The target was the VRR-NUC domain-containing protein of Amycolatopsis alkalitolerans.

Target sequence: MQVEVRTAAAELGIRCFHPHESRRDMPGWPDLVLFGRGGLIFRELKSTAGRVSRDQQLVGAELARAGADWAVWRPKDWLDGRIHRELNQLARVNKITH

Starting nanobody, numbered sequentially along the chain: QVQLVETGGGLVQPGGSLKLSCAASGSTSSIYVIGWYRQAPGKQRELVATMSKSGMTYSEDSVKGRFTISRDNAKNTVYLQMNSLKPEDTAVYYCNALTIRRGGGDYWGQGTQVTVSS

Modelled complex:
Amino acid sequence: MQVEVRTAAAELGIRCFHPHESRRDMPGWPDLVLFGRGGLIFRELKSTAGRVSRDQQLVGAELARAGADWAVWRPKDWLDGRIHRELNQLARVNKITH
Amino acid sequence: QVQLVETGGGLVQPGGSLKLSCAASGSTSSIYVIGWYRQAPGKQRELVATMSKSGMTYSEDSVKGRFTISRDNAKNTVYLQMNSLKPEDTAVYYCNALTIRRGGGDYWGQGTQVTVSS
């Protein structure tokens, strides 16, 4: 999933940062930071059954309190189009509304 | 840029089987998720089963164990094998493809009717 997400982001011109050693620097830091002209998001990647750790929940809550868009992505979110919609929002540039 | 054509729908008795096909053409290398949705009369369209380019699959709980999504990359075709069909599976089945393109690429086929009745 991560490889596919990062590939899709690159194709859409979205900058995607994946910290190599986030567990050593800040336990619970999210797996991905993604941004483009349509915004900035923080995403924790989990397997279908994977649990969000306490450190991840705490960092996520602090990011949310600071006004950041933090959430979890699971394989279902790739397969049902949620991630596609979120990436397209980040890539959005001045949509024509008329 | 992507055209999707479904075939294989029809009338079948409860407990029967059908295999749906979705032939994709056009910019098919850009498809990263392809699969099936369905819409029964008076109901919202719902996800049935999807497959990623890497082969990951997802299916709705109501069809798990009965429906299997597969593909033939040489033919640019995805299949839905439907076994143990029930009257509640009666719907128009749509092929859907998600592409990696700026502005979003969400493509739909015309749909194929599946009717399960005795």

Every structure and binding outcome here was predicted by computation, and nothing was measured.

## Design 1: T57N+L98R

The binder's Thr57, in CDR2, grazed the target's Leu79, while Leu98, in CDR3, packed on the target's His84. One would expect this variant to bind far more weakly than the incumbent, the best design so far. No reliable pose emerged. A long, charged arginine may be a poor substitute for leucine against a histidine ring.

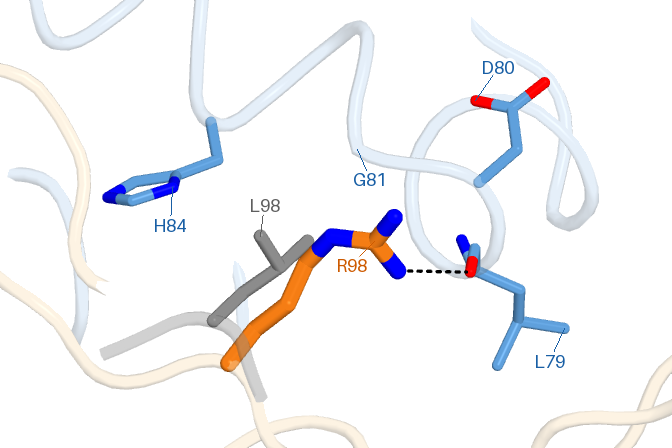
L98R near the target's Leu79, Asp80, Gly81 and His84, with the old side chain gray, the new one orange and target residues blue. These views use one predicted model apiece and draw its polar contacts as dashes; the text follows the consensus of the predictions, so the two can differ.

## Design 2: V33F+T50I

Val33, in CDR1, packed on the target's Trp78 and Leu79, and Thr50, in CDR2, hydrogen-bonded to the Leu79 backbone. The modelled variant engaged the target much less strongly than the incumbent did. Its position was uncertain. Isoleucine lacks threonine's hydroxyl, and phenylalanine may have crowded valine's space.

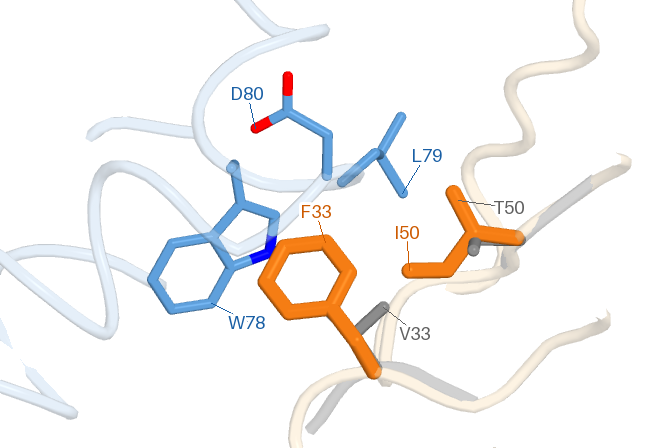
V33F+T50I laid onto the earlier pose, beside the target's Trp78, Leu79 and Asp80.

## Design 3: Y32D+V33T

In CDR1, Tyr32 lay against the target's Trp78 and His84, and Val33 against Trp78 and Leu79. Following these replacements, predicted binding was weaker. Asp32 kept only Trp78, while Thr33 kept both partners. Polar groups probably suited this hydrophobic patch less well.

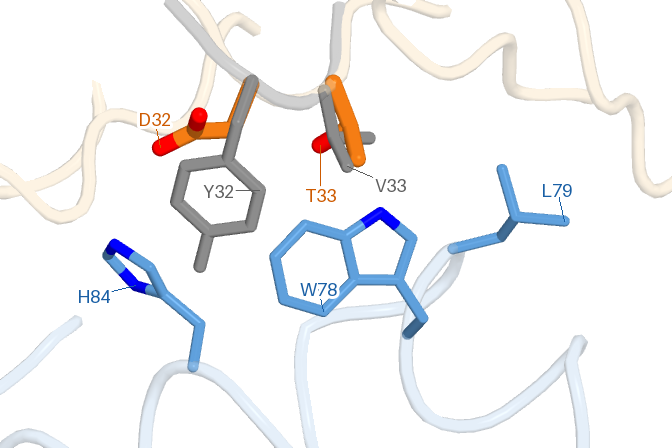
Y32D+V33T with the target's Trp78, Leu79 and His84.

## Design 4: L98E+R102N

In CDR3, Leu98 rested on the target's His84, and Arg102 hydrogen-bonded to the target's Leu12 backbone. What this pair did to predicted binding was weaken it greatly. The complex could not be modelled with confidence. Both charges had now fared badly at position 98, suggesting a nonpolar preference, though neither was tested alone.

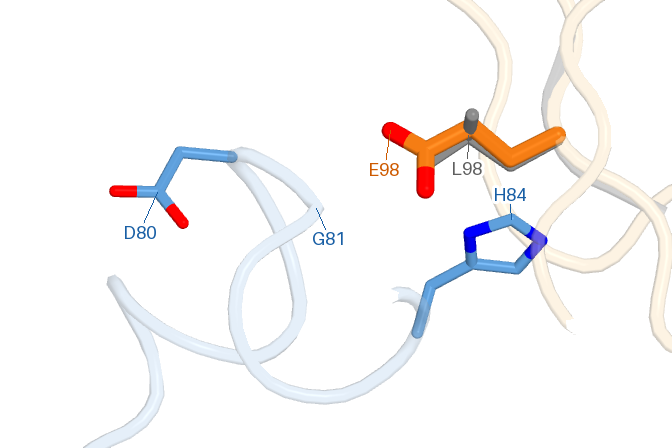
L98E laid onto the earlier pose, near the target's Asp80, Gly81 and His84.

## Design 5: Y32G+G103S

Tyr32 packed on the target's Trp78 and His84; Gly103, in CDR3, had no lasting contact. One would expect the variant to bind more weakly than the incumbent. Gly32 only brushed Trp78, and Ser103 found no steady partner, so lost packing at position 32 was the likelier cause.

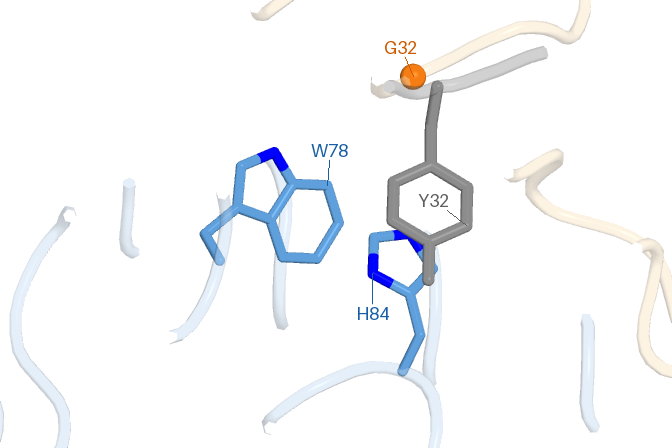
Y32G beside the target's Trp78 and His84.

## Design 6: S54G+Y58W

In CDR2, Ser54 hydrogen-bonded to the target's Glu4, and Tyr58 packed on its Lys76 and Leu79. In the prediction, the variant engaged the target less strongly than the incumbent did. No dependable pose was found. Glycine removed the hydroxyl available to Glu4, and tryptophan may have been too broad.

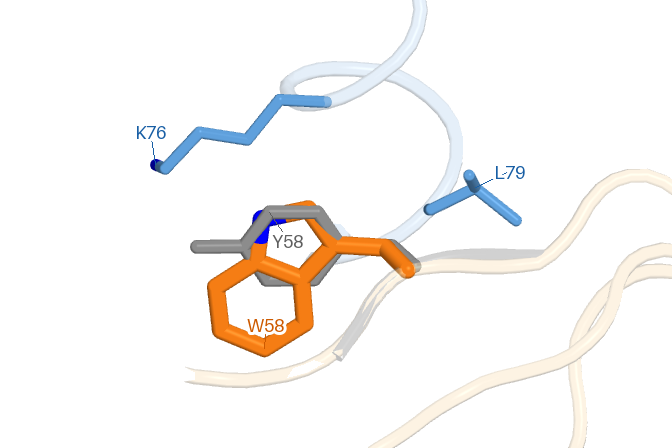
Y58W near the target's Lys76 and Leu79.

## Design 7: Y32F+I100F

Tyr32 contacted the target's Trp78 and His84, while Ile100, in CDR3, contacted its Ala8 and Glu11. Following these replacements, the binder was predicted to bind more strongly, and it became the incumbent. Phe32 retained Trp78. Phe100 gave up Glu11 but packed on Ala8, Leu12, Trp78, His84 and Leu87. Its ring apparently filled a largely hydrophobic pocket between helices, a plausible source of the gain.

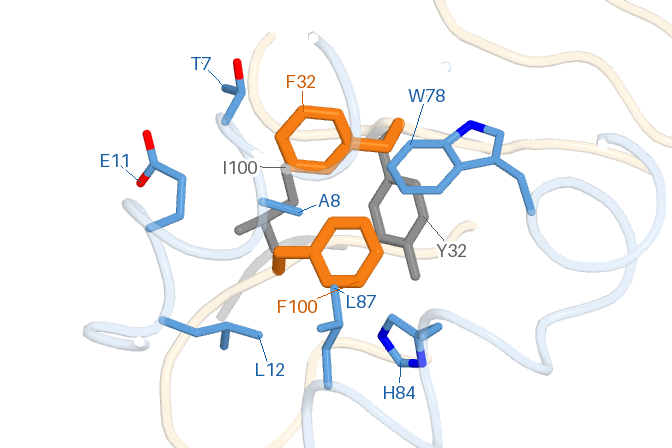
Y32F+I100F among the target's Ala8, Leu12, Trp78, His84 and Leu87.

## Design 8: Y58D+G104T

Tyr58 lay on the target's Lys76 and Leu79, and Gly104, in CDR3, skimmed its Asn88. The computed effect was to weaken binding. Asp58 kept only Leu79, and Thr104 made no stable contact. Aspartate offered less packing surface and may have been repelled by the target's nearby Asp80.

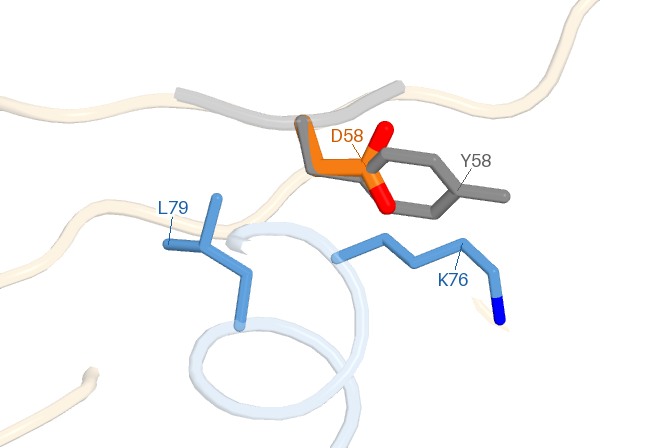
Y58D with the target's Lys76 and Leu79.

## Design 9: F100I+G104D

Phe100 occupied the pocket, and Gly104 lightly touched the target's Asn88. One would expect this variant to bind more weakly than the incumbent. Ile100 reached the target's Ala8, Glu11 and Leu12 but lost Trp78, His84 and Leu87; Asp104 merely grazed its Lys95. Isoleucine seemed too short to span the pocket.

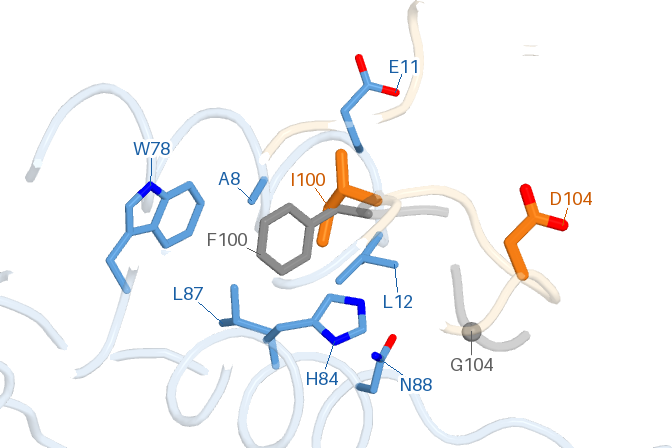
F100I+G104D with the target's Ala8, Leu12, Trp78, His84 and Asn88.

## Design 10: Y58W+F100I

Tyr58 packed on the target's Lys76 and Leu79, and Phe100 sat in the pocket. The modelled variant engaged the target far less strongly than the incumbent did. It had no convincing pose. Ile100 had allowed one before, whereas neither Trp58 design did, which cast suspicion on tryptophan's bulk.

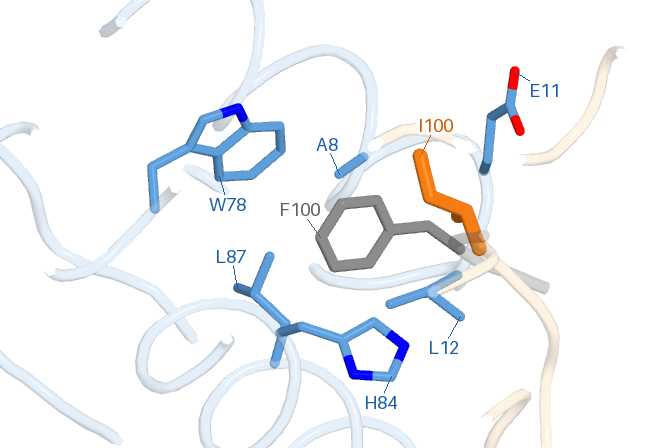
F100I near the target's Ala8, Leu12, Trp78, His84 and Leu87.

## Design 11: S52D+F100N

Ser52, in CDR2, made glancing contact with the target's Glu4, Trp78 and Leu79, while Phe100 filled the pocket. Following these replacements, predicted binding fell sharply. The binder could not be placed reliably. Aspartate may have repelled Glu4, and a small polar asparagine probably matched the pocket poorly.

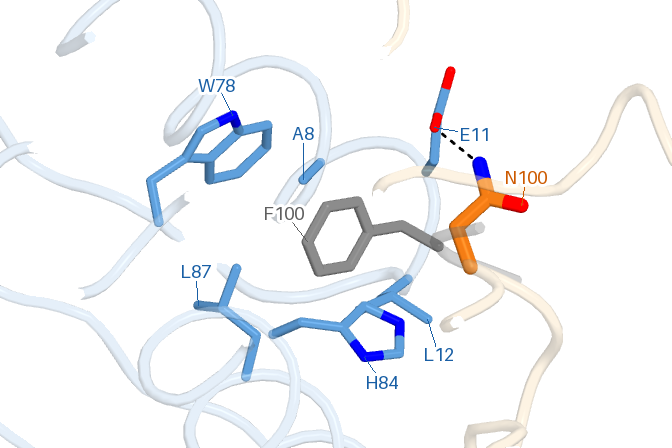
F100N beside the target's Ala8, Leu12, Trp78, His84 and Leu87.

## Design 12: L98I+T99I

Leu98 packed on the target's His84, to which the neighbouring Thr99 made a backbone hydrogen bond. What these replacements did to computed binding was weaken it severely. The pose shifted: Ile98 met the target's Gly81 and Arg85, and the Ile99 backbone bonded to its Asn88. The binder's Tyr37 gained a hydrogen bond to Arg85, and Thr50 and Tyr58 packed on the target's Asp80. However, Val33 lost Trp78 and Leu79, and Phe100 lost Trp78. The new contacts apparently could not compensate for that hydrophobic packing.

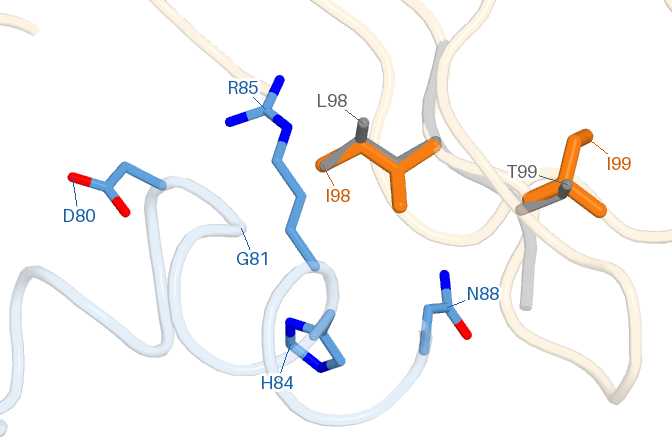
L98I+T99I with the old binder laid onto the new pose, near the target's Gly81, His84, Arg85 and Asn88.

## Design 13: T50L+F100Q

Thr50 hydrogen-bonded to the target's Leu79 backbone, and Phe100 lay in the pocket. One would expect much weaker binding than the incumbent's. No trustworthy pose resulted. Leucine removed a bonding hydroxyl, and glutamine replaced a hydrophobic ring with an amide; either could have been costly.

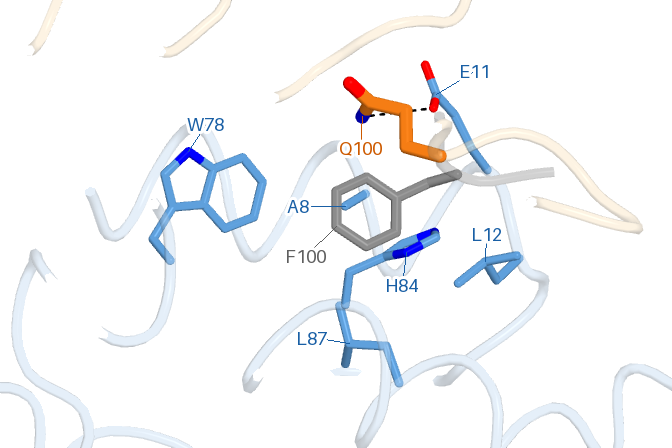
F100Q near the target's Ala8, Leu12, Trp78, His84 and Leu87.

## Design 14: S52T+L98F

Ser52 brushed the target's Glu4, Trp78 and Leu79, and Leu98 lay on its His84. The variant was predicted to engage the target far less strongly than the incumbent did. Its placement remained unresolved. Both replacements added bulk, perhaps where there was little room.

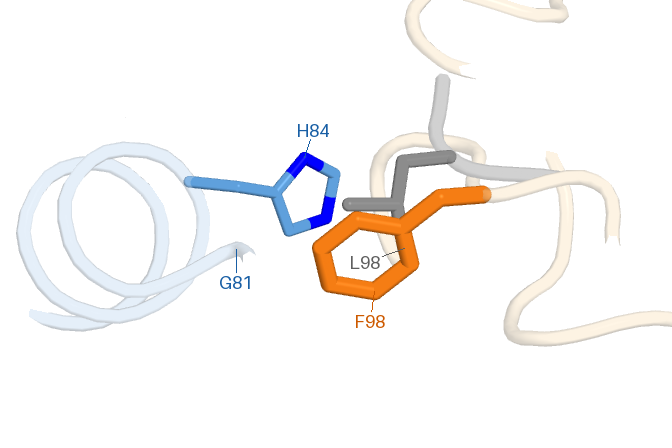
L98F beside the target's Gly81 and His84.

## Design 15: T57I+R101W

Thr57 grazed the target's Leu79, and Arg101, in CDR3, grazed its Leu12. Following these replacements, modelled binding was weaker. Ile57 still only skimmed Leu79, and Trp101 had no steady partner. Such small contact changes did not explain the result.

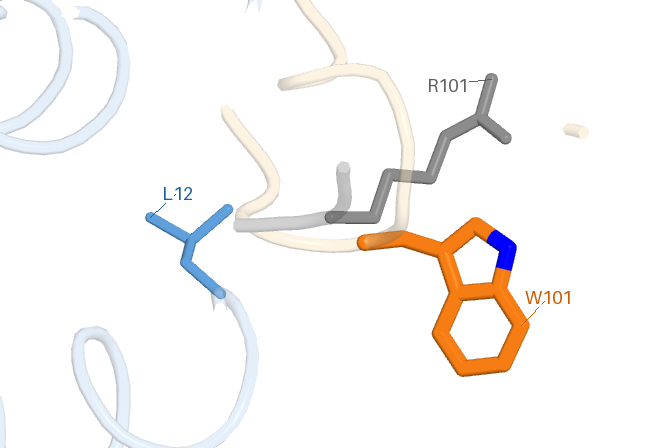
R101W near the target's Leu12.

## Design 16: L98V+F100I

Leu98 packed on the target's His84, and Phe100 filled the adjoining pocket. The predicted effect was to weaken binding greatly. No credible pose formed. Since Ile100 had been compatible with a pose, valine probably contributed, hinting that leucine's shape mattered as well as its hydrophobicity.

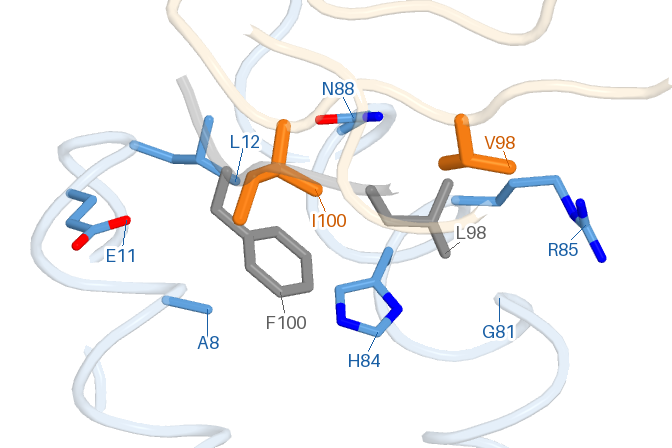
L98V+F100I with the target's Ala8, Leu12, Gly81 and His84.

## Design 17: Y58K+F100Y

Tyr58 rested on the target's Lys76 and Leu79, and Phe100 contacted its Ala8, Leu12, Trp78, His84 and Leu87. One would expect this variant to bind more tightly than the incumbent, which it replaced. Lys58 kept both contacts and added a salt bridge to the target's Asp80. Tyr100 kept the pocket contacts and hydrogen-bonded to the His84 backbone, while the binder's Phe32 gained packing on Ala8. Each replacement added a polar interaction without sacrificing packing, so either or both may have helped.

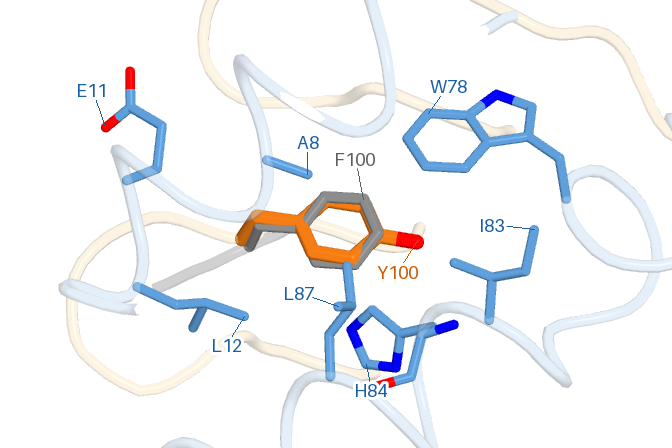
F100Y among the target's Ala8, Leu12, Trp78, Ile83, His84 and Leu87.

## Design 18: F32M+R102G

Phe32 packed on the target's Thr7, Ala8 and Trp78, and Arg102 shared a backbone-to-backbone hydrogen bond with its Glu11. The modelled variant engaged the target more strongly than the incumbent did, and succeeded it. Met32 kept only Trp78, and Gly102 just brushed Glu11. These reduced contacts did not explain the gain, though glycine's flexibility may have let CDR3 settle differently.

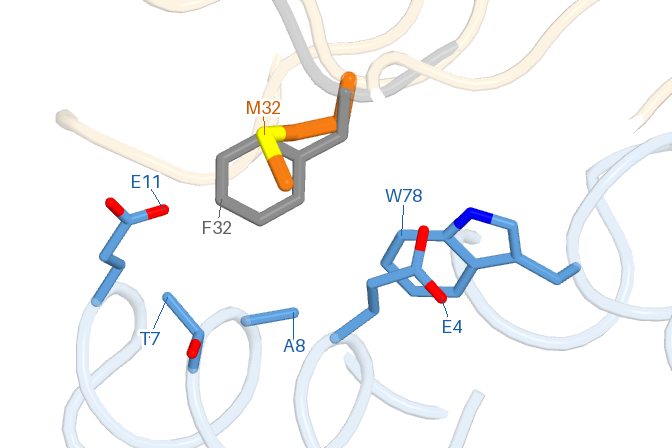
F32M near the target's Thr7, Ala8 and Trp78.

## What the predictions favored

Design 18 was the best overall, carrying Y32M+Y58K+I100Y+R102G relative to the start. It had a confidently modelled interface and far stronger predicted binding.

Final sequence: QVQLVETGGGLVQPGGSLKLSCAASGSTSSIMVIGWYRQAPGKQRELVATMSKSGMTKSEDSVKGRFTISRDNAKNTVYLQMNSLKPEDTAVYYCNALTYRGGGGDYWGQGTQVTVSS

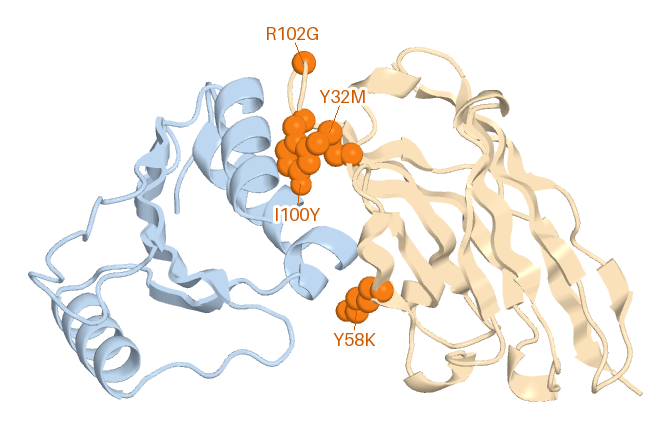
The whole final complex, with the target pale blue, the binder pale orange and side chains that differ from the start as orange spheres.

Because replacements came in pairs, individual preferences remained inferences. The predictions favored an aromatic ring at binder position 100, in the pocket formed by the target's Ala8, Leu12, Trp78, His84 and Leu87, with tyrosine adding a hydrogen bond. They also favored hydrophobic cover for the target's Trp78 and Leu79 from the binder's Met32, Val33 and Met56, and leucine at position 98 against His84.

Around this core, the favored design paired the binder's Lys58 and Arg101 with the target's Asp80 and Glu11 in salt bridges. Its Thr50, Ser54 and framework Tyr37 hydrogen-bonded to the Leu79 backbone, Glu4 and the Asp80 backbone, respectively. The binder's backbone at positions 99, 104 and 105 bonded to the target's His84 and Asn88.

The predictions disfavored designs with isoleucine or an amide at 100, glycine or aspartate at 32, tryptophan or aspartate at 58, no hydroxyl at 50 or 54, larger residues at 33 or 52, or any tested substitute for Leu98.